# Substitutions in an antibody Fv against UPF0435 protein FQV30_17105

Target, UPF0435 protein FQV30_17105 from Bacilli: MDLSKPSNENVTFMIEEIKTKLRMVNVDAMKPEHFNASQYEDLRELYEMVAKRDSFSPNEMEAIASELGSLRK

Starting Fv, numbered sequentially along each chain: VH: EVQLVESGGGVVQPGGSLRLSCAASGFSLSLYDTSWIRQAPGKGLEWVSGIDWVDNGTYYRDSVKGRFTISRDNSRKTLYLQMNSLRAEDTAVYYCARSEDLDNGIDAIEYWGQGTTVTVSS VL: DIVMTQTPLSLPVTPGEPASISCRSNQDISDSNGNTLLEWYLQKPGQSPRLLIYKASERFSGVPDRFSGSGAGTDFTLRISRVEAEDVGVYYCMQQFQGPLTFGQGTKVDIK

Folding the sequences together gives this model.
Amino acid sequence: MDLSKPSNENVTFMIEEIKTKLRMVNVDAMKPEHFNASQYEDLRELYEMVAKRDSFSPNEMEAIASELGSLRK
Amino acid sequence: EVQLVESGGGVVQPGGSLRLSCAASGFSLSLYDTSWIRQAPGKGLEWVSGIDWVDNGTYYRDSVKGRFTISRDNSRKTLYLQMNSLRAEDTAVYYCARSEDLDNGIDAIEYWGQGTTVTVSS
Amino acid sequence: DIVMTQTPLSLPVTPGEPASISCRSNQDISDSNGNTLLEWYLQKPGQSPRLLIYKASERFSGVPDRFSGSGAGTDFTLRISRVEAEDVGVYYCMQQFQGPLTFGQGTKVDIK
Repeated sequence: MDLSKPSNENVTFMIEEIKTKLRMVNVDAMKPEHFNASQYEDLRELYEMVAKRDSFSPNEMEAIASELGSLRK
Repeated sequence: EVQLVESGGGVVQPGGSLRLSCAASGFSLSLYDTSWIRQAPGKGLEWVSGIDWVDNGTYYRDSVKGRFTISRDNSRKTLYLQMNSLRAEDTAVYYCARSEDLDNGIDAIEYWGQGTTVTVSS
Repeated sequence: DIVMTQTPLSLPVTPGEPASISCRSNQDISDSNGNTLLEWYLQKPGQSPRLLIYKASERFSGVPDRFSGSGAGTDFTLRISRVEAEDVGVYYCMQQFQGPLTFGQGTKVDIK
């Protein structure tokens, strides 16, 4: 997956990977059209931070979920 | 391409105030621990203050607590240090810094700005 | 606060020879997983500090392999196997086990 190019498929992929990794985060109804180019790069940064770690504390999971929700406009 | 650029240093009399700014580029302030570290002339490094990205908690060394306030504006990608009631001992170069997760939650201070100089003098 | 004590404070060196810097904490700085939360930084003249070593012994990316760290518990060592002229500067150990984060006093490495 080449995440350097914004696309609806890439947005969906990153959101689903974050949801899967956190297991307990309900991230509903986020749609690719809610993300402009700046928000795409912010989402990519969040995804890459999440993907490189094996585990997160409950407080970290809450912070990640809050950050993901704030990327919507 | 992570960069940190400090500004706002200057000369001030004891009891005065300054606000330092750190312009961050290449990353979101909301995802990383950030801090201010200072170095008095001819002296070593001293951690001053930091923000924990998880709970947005702010932390200070005892000698500045109550006088300095760390804050950030995530939309402007800027970290601040408001310094009030300045003393001669606060004279230093002030560095903005960002931690990096190098091993599953084990951080180190990977990114440092160039520093901005604060001089507190009569 | 955790006190970090470096020795020596000044270290004149001859290029090509080894050098060692000691750092000692006043309490154990290992986390519950056994990781030693000690870092080494170098500040070259006129520059900002840069990270050399983390977790007491892990070399940061791009740091030459002549630098190595060792130690656990309360006693730590930074070694330079063959000092080069570019290694001149002030070396700091730092603990991140417990806030406030604290540095050693620094060891000034300089050419004889």

All structures and binding outcomes described here were predicted by computation, not measured.

Trial 1. Given VH W53M + D101Q, the variant was expected to bind far less well than the starting design, the initial reference. In the reference, VH W53 in CDR-H2 lay against target M49, A63 and I64, and VH D101 in CDR-H3 formed a salt bridge with target R53. The variant could not be placed reliably. Losing the broad ring, the charge or both may have been responsible.

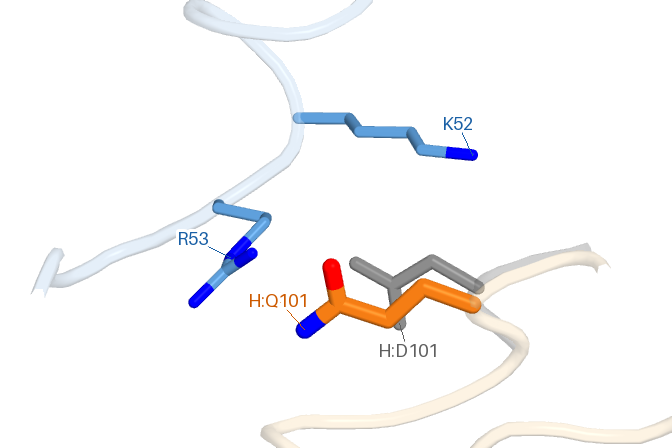
VH D101Q laid onto the reference pose, with the old side chain gray, the new one orange and target K52 and R53 blue. Throughout, dashed lines are the polar contacts of just the one model drawn; the text counts only contacts that most of the models share.

Trial 2. Checked in silico, VH F27W + S30K looked like a wash, and the reference stayed. In CDR-H1, either ring at VH 27 only grazed target E45. VH K30 replaced serine's hydrogen bond to target E67 with packing and a salt bridge. Changes in CDR-H3 may have offset that pairing: hydrogen bonds from VH D101 to target K52 and VH N104 to the target D54 side chain disappeared, although N104 gained one to the target S55 backbone.

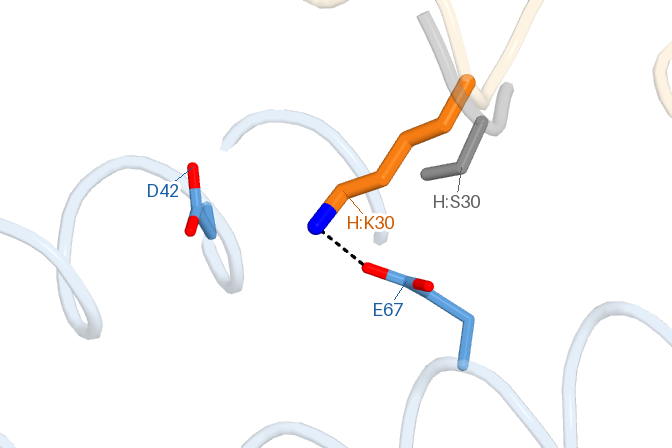
VH S30K with target D42 and E67.

Trial 3. Incorporating VH L31M + D101Q was predicted to reduce affinity. VH L31 had nestled against target E45, L46 and E67, and no dependable binding mode emerged for the variant. A more flexible methionine may have fitted less snugly, but the simultaneous loss of the charge facing target R53 prevented assigning blame.

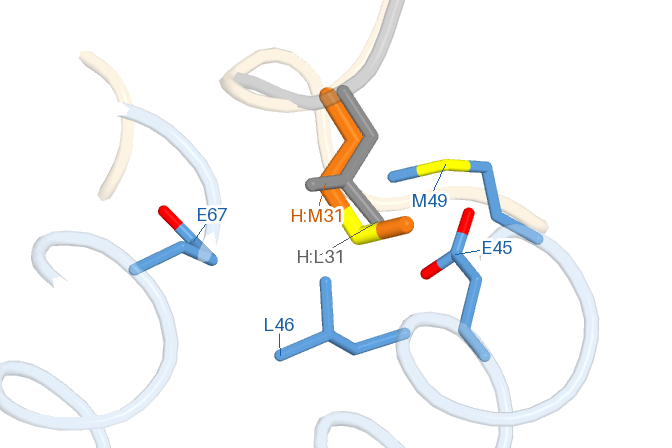
VH L31M with target E45, L46, M49 and E67.

Trial 4. With VH G105S, the variant was expected to fall far short of the reference in binding. This CDR-H3 glycine had only brushed target R53, yet serine left the complex without a trustworthy model. Glycine may have mattered for the loop shapes it allows more than for any contact.

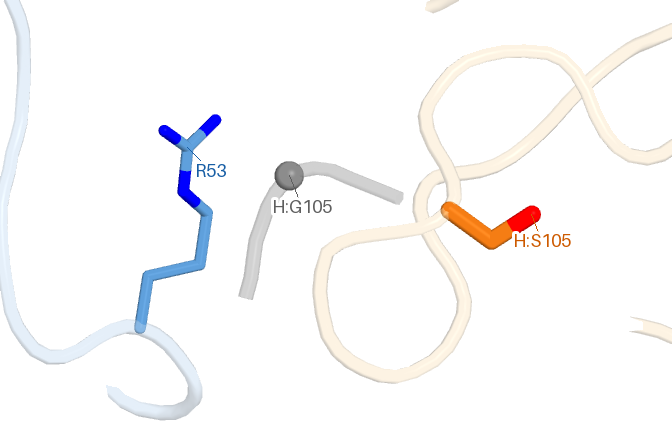
VH G105S laid onto the reference pose, beside target R53.

Trial 5. In silico, VH Y32F + G105D looked like a downgrade. VH F32 rested against target E45 and M49, where tyrosine had hardly reached E45, while VH D105 held no steady contact. CDR-H1 also changed partners: VH F27 engaged target D42 and E45, VH S28 traded its hydrogen bonds with E45 for one to target E67, and VH L31 left E45. Either this rearrangement or the missing glycine could have outweighed the new packing.

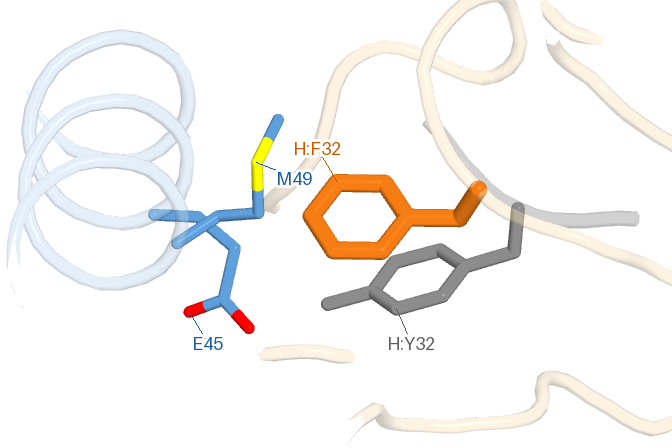
VH Y32F with target E45 and M49.

Trial 6. Incorporating VH F27Q + G105V was predicted to reduce affinity sharply. The original residues had only skimmed target E45 and R53, respectively, and the variant's placement was uncertain, so contacts offered no explanation. Branched valine may have strained CDR-H3, or losing the phenyl ring may have loosened CDR-H1.

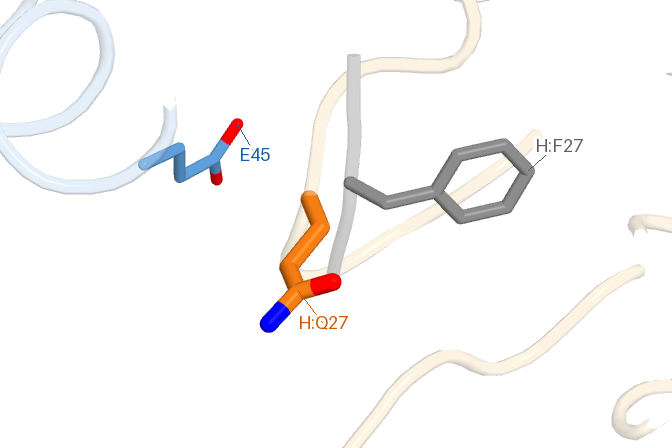
VH F27Q with target E45.

Trial 7. Given VH S30D, the variant was expected to bind less well than the reference. Serine had hydrogen-bonded to target E67. No reliable structure showed where aspartate went, but repulsion between the two acids was plausible, and consistent with the tolerance of lysine in trial 2.

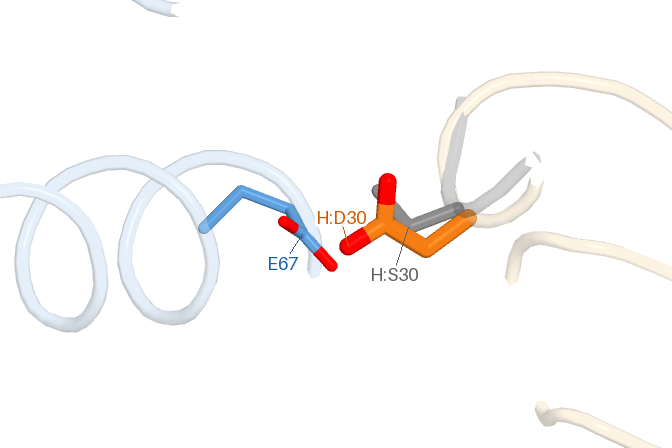
VH S30D with target E67.

Trial 8. When modelled, VH L31I + W53F looked like a severe downgrade. Both original side chains had packed against the target's helices, and the variant found no convincing orientation. Phenylalanine may have been too small to span target M49, A63 and I64, though this trial alone could not separate the substitutions.

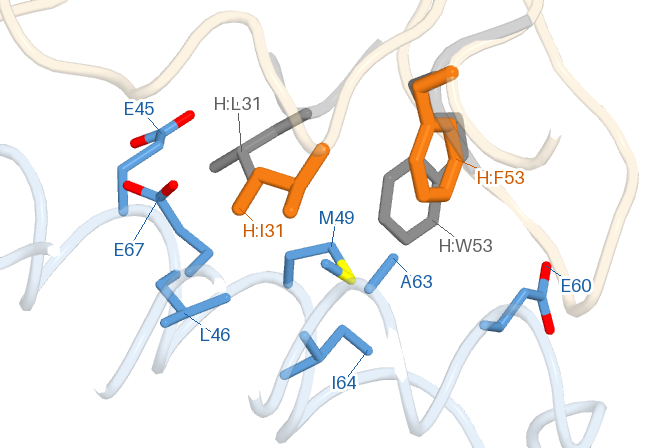
VH L31I + W53F with target E45, L46, M49, E60, A63, I64 and E67.

Trial 9. Introducing VH D101I was predicted to cut affinity greatly. Aspartate had made a backbone hydrogen bond to target K52 and a salt bridge to target R53, lying against both. The variant's contacts could not be established, but a branched hydrocarbon has no charge to offer this basic patch, which probably contributed.

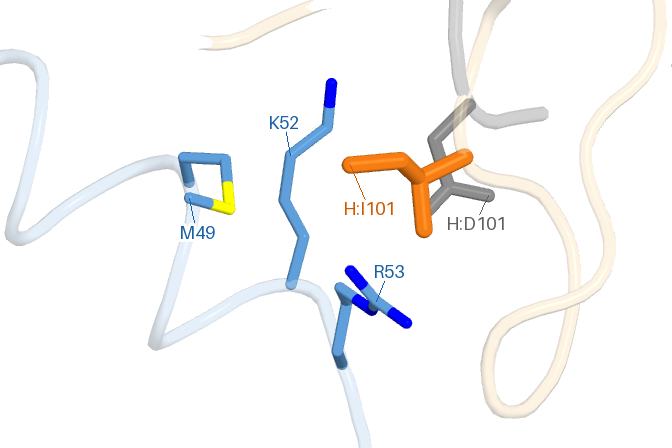
VH D101I with target M49, K52 and R53.

Trial 10. Given VH L31I + N104Q, the variant was expected to surpass the reference in binding, and it became the new reference. VH I31 kept leucine's partners, suggesting that W53F had been the main liability in trial 8. VH Q104 gave up the hydrogen bond to the target D54 side chain but kept the one to its backbone, added another to the target K52 backbone, and lay along target R53 as well as D54. Its extra reach seemed to suit this target loop, though neither substitution was tested alone. Elsewhere, VH Y32 gained packing and a hydrogen bond with target E45, VH S28 lost its side-chain bond to E45, and VH V54 reached target A63.

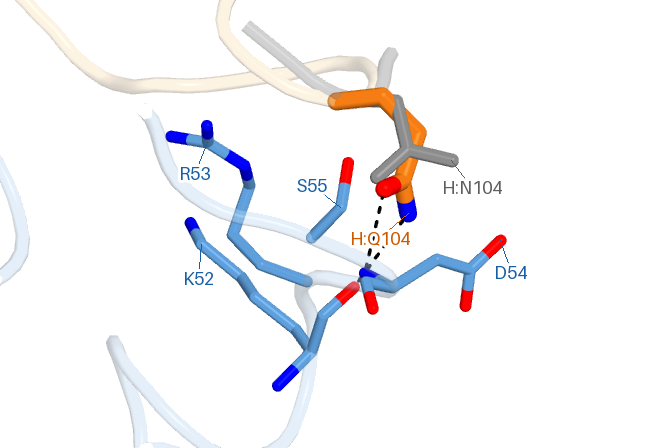
VH N104Q with target K52, R53, D54 and S55.

Trial 11. Checked in silico, VH E100D + D101Y looked like a major downgrade. VH E100 and D101 had formed salt bridges with target K52 and R53, respectively. Shortening one acid and replacing the other with a bulky neutral ring probably disrupted this pairing, although the modelled complex was too uncertain to confirm it.

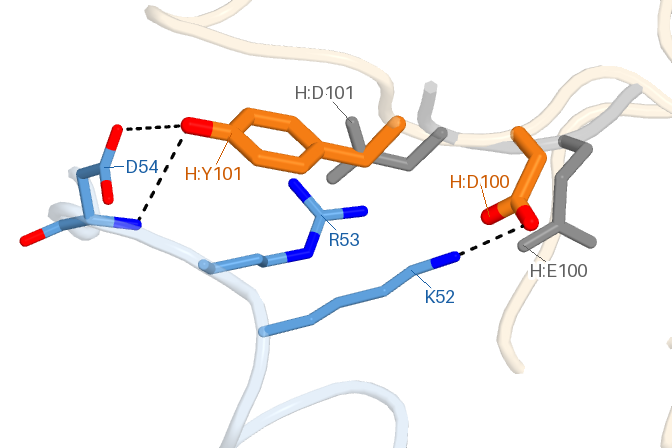
VH E100D + D101Y with target K52, R53 and D54.

Trial 12. Incorporating VH Q104T was predicted to lower affinity steeply, and no dependable pose was found. Glutamine had hydrogen-bonded to the backbone of target K52 and D54. Short, branched threonine probably could not reach that loop as glutamine, or asparagine before it, had.

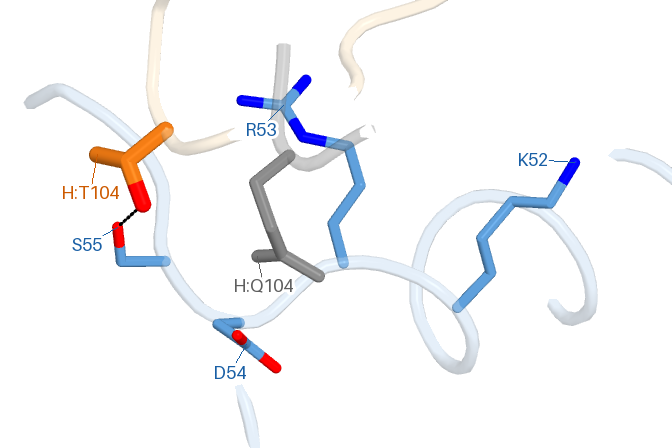
VH Q104T with target K52, R53, D54 and S55.

Trial 13. With VH S28N, the variant was expected to bind better than the reference, and replaced it, retaining VH L31I + N104Q. Asparagine preserved serine's backbone hydrogen bond to target E45 while adding packing against target D42 and a hydrogen bond to target E67. The longer amide apparently bridged more of this acidic surface without bringing a negative charge. VH W53 also regained contact with target I64.

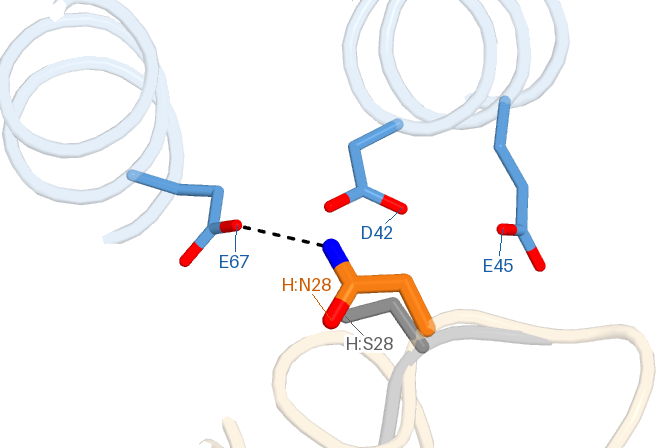
VH S28N with target D42, E45 and E67.

Trial 14. In silico, VH D101S looked like a step down. Serine kept the backbone hydrogen bond to target K52 but lost the packing against it and the salt bridge to target R53. With no other contacts changed, this was the clearest sign that the aspartate side chain itself contributed.

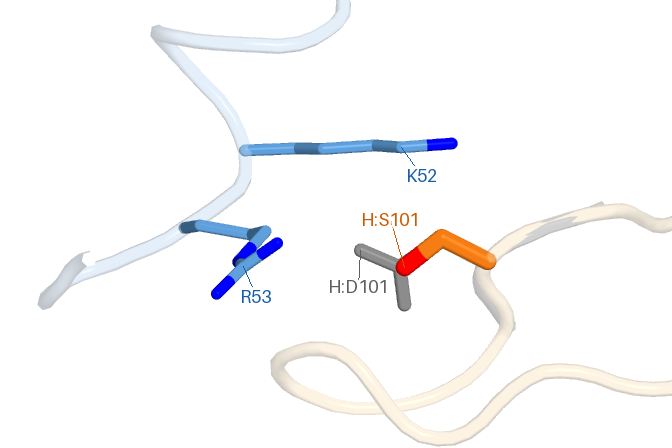
VH D101S with target K52 and R53.

Trial 15. Introducing VH V54Y was predicted to weaken binding greatly. Valine had sat against target N59, E60 and A63, whereas tyrosine lost N59. The large ring probably fitted this helical surface poorly, although the lost contact hardly explained the size of the drop.

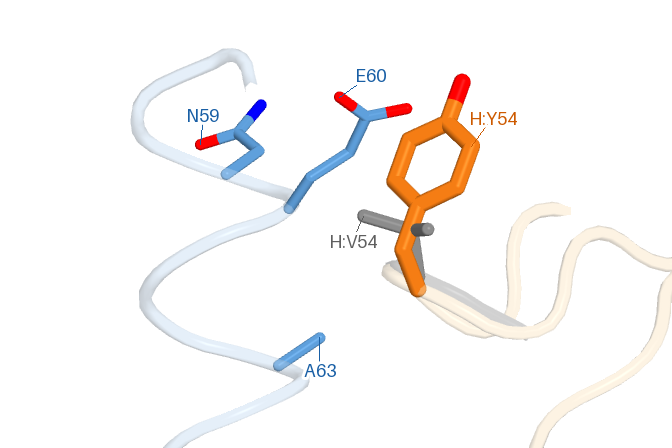
VH V54Y with target N59, E60 and A63.

Trial 16. Given VH S30G + G105S, the variant was expected to fall far below the reference in binding. VH G30 lost the hydrogen bond to target E67, and VH W53 slipped off target I64. New contacts did not compensate: VH S105 hydrogen-bonded to target R53, and VH K77 in the framework formed a salt bridge with target D42. As in trial 4, replacing VH G105 may have carried a conformational cost.

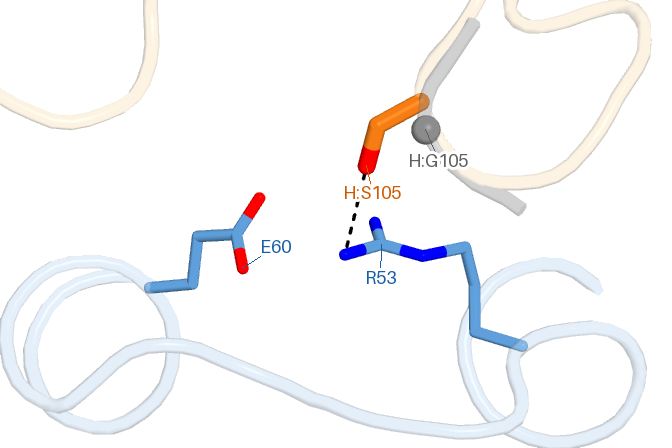
VH G105S with target R53 and E60.

Trial 17. When modelled, VH V54H looked like a downgrade. Histidine held on to target E60 but lost N59 and A63, again suggesting that a ring fitted less well than compact valine. The contacts did not explain why it cost less than tyrosine.

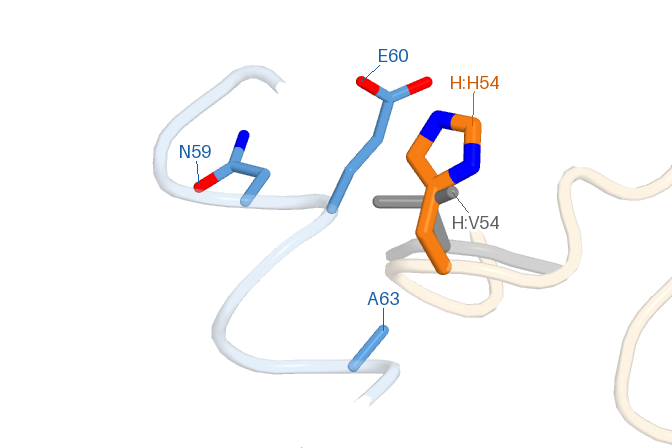
VH V54H with target N59, E60 and A63.

The best design overall was the reference from trial 13, carrying VH S28N + L31I + N104Q with VL unchanged. It was predicted to bind far better than the start, with moderate confidence in the modelled interface.

Final Fv: VH: EVQLVESGGGVVQPGGSLRLSCAASGFNLSIYDTSWIRQAPGKGLEWVSGIDWVDNGTYYRDSVKGRFTISRDNSRKTLYLQMNSLRAEDTAVYYCARSEDLDQGIDAIEYWGQGTTVTVSS VL: DIVMTQTPLSLPVTPGEPASISCRSNQDISDSNGNTLLEWYLQKPGQSPRLLIYKASERFSGVPDRFSGSGAGTDFTLRISRVEAEDVGVYYCMQQFQGPLTFGQGTKVDIK

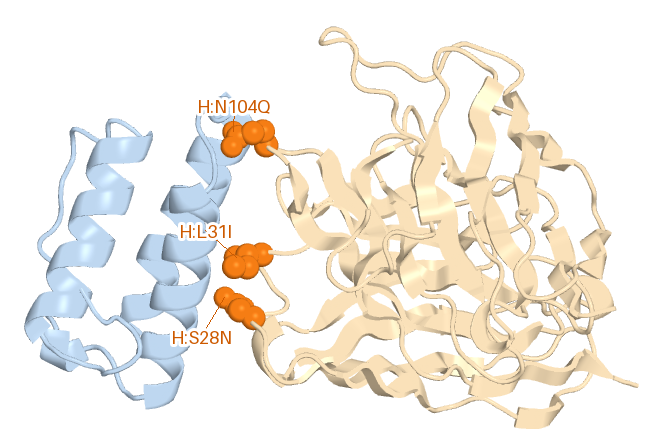
The final complex, with the target pale blue, the binder pale orange and the side chains of VH S28N + L31I + N104Q as orange spheres.

The predictions favored an interface carried by the three VH CDRs; VL was never varied. Opposite the acidic target residues D42, E45 and E67, they favored neutral hydrogen-bonding side chains: asparagine at VH 28, serine at VH 30 and, less certainly, tyrosine at VH 32. Lysine at VH 30 was tolerated in a paired substitution, while aspartate was disfavored. The target's helices were best served by isoleucine or leucine at VH 31 against L46, tryptophan at VH 53 across M49, A63 and I64, and compact valine at VH 54 against N59, E60 and A63.

At the target's K52 to D54 loop, the predictions favored the acids VH E100 and D101 opposite K52 and R53, an amide at VH 104 (glutamine in the best design) to reach the backbone, and glycine at VH 105. They argued against neutralizing VH D101, putting threonine at VH 104 or a ring at VH 54 and, on evidence from paired substitutions only, shrinking VH W53. They also disfavored every variant that replaced VH G105, however little that glycine touched the target.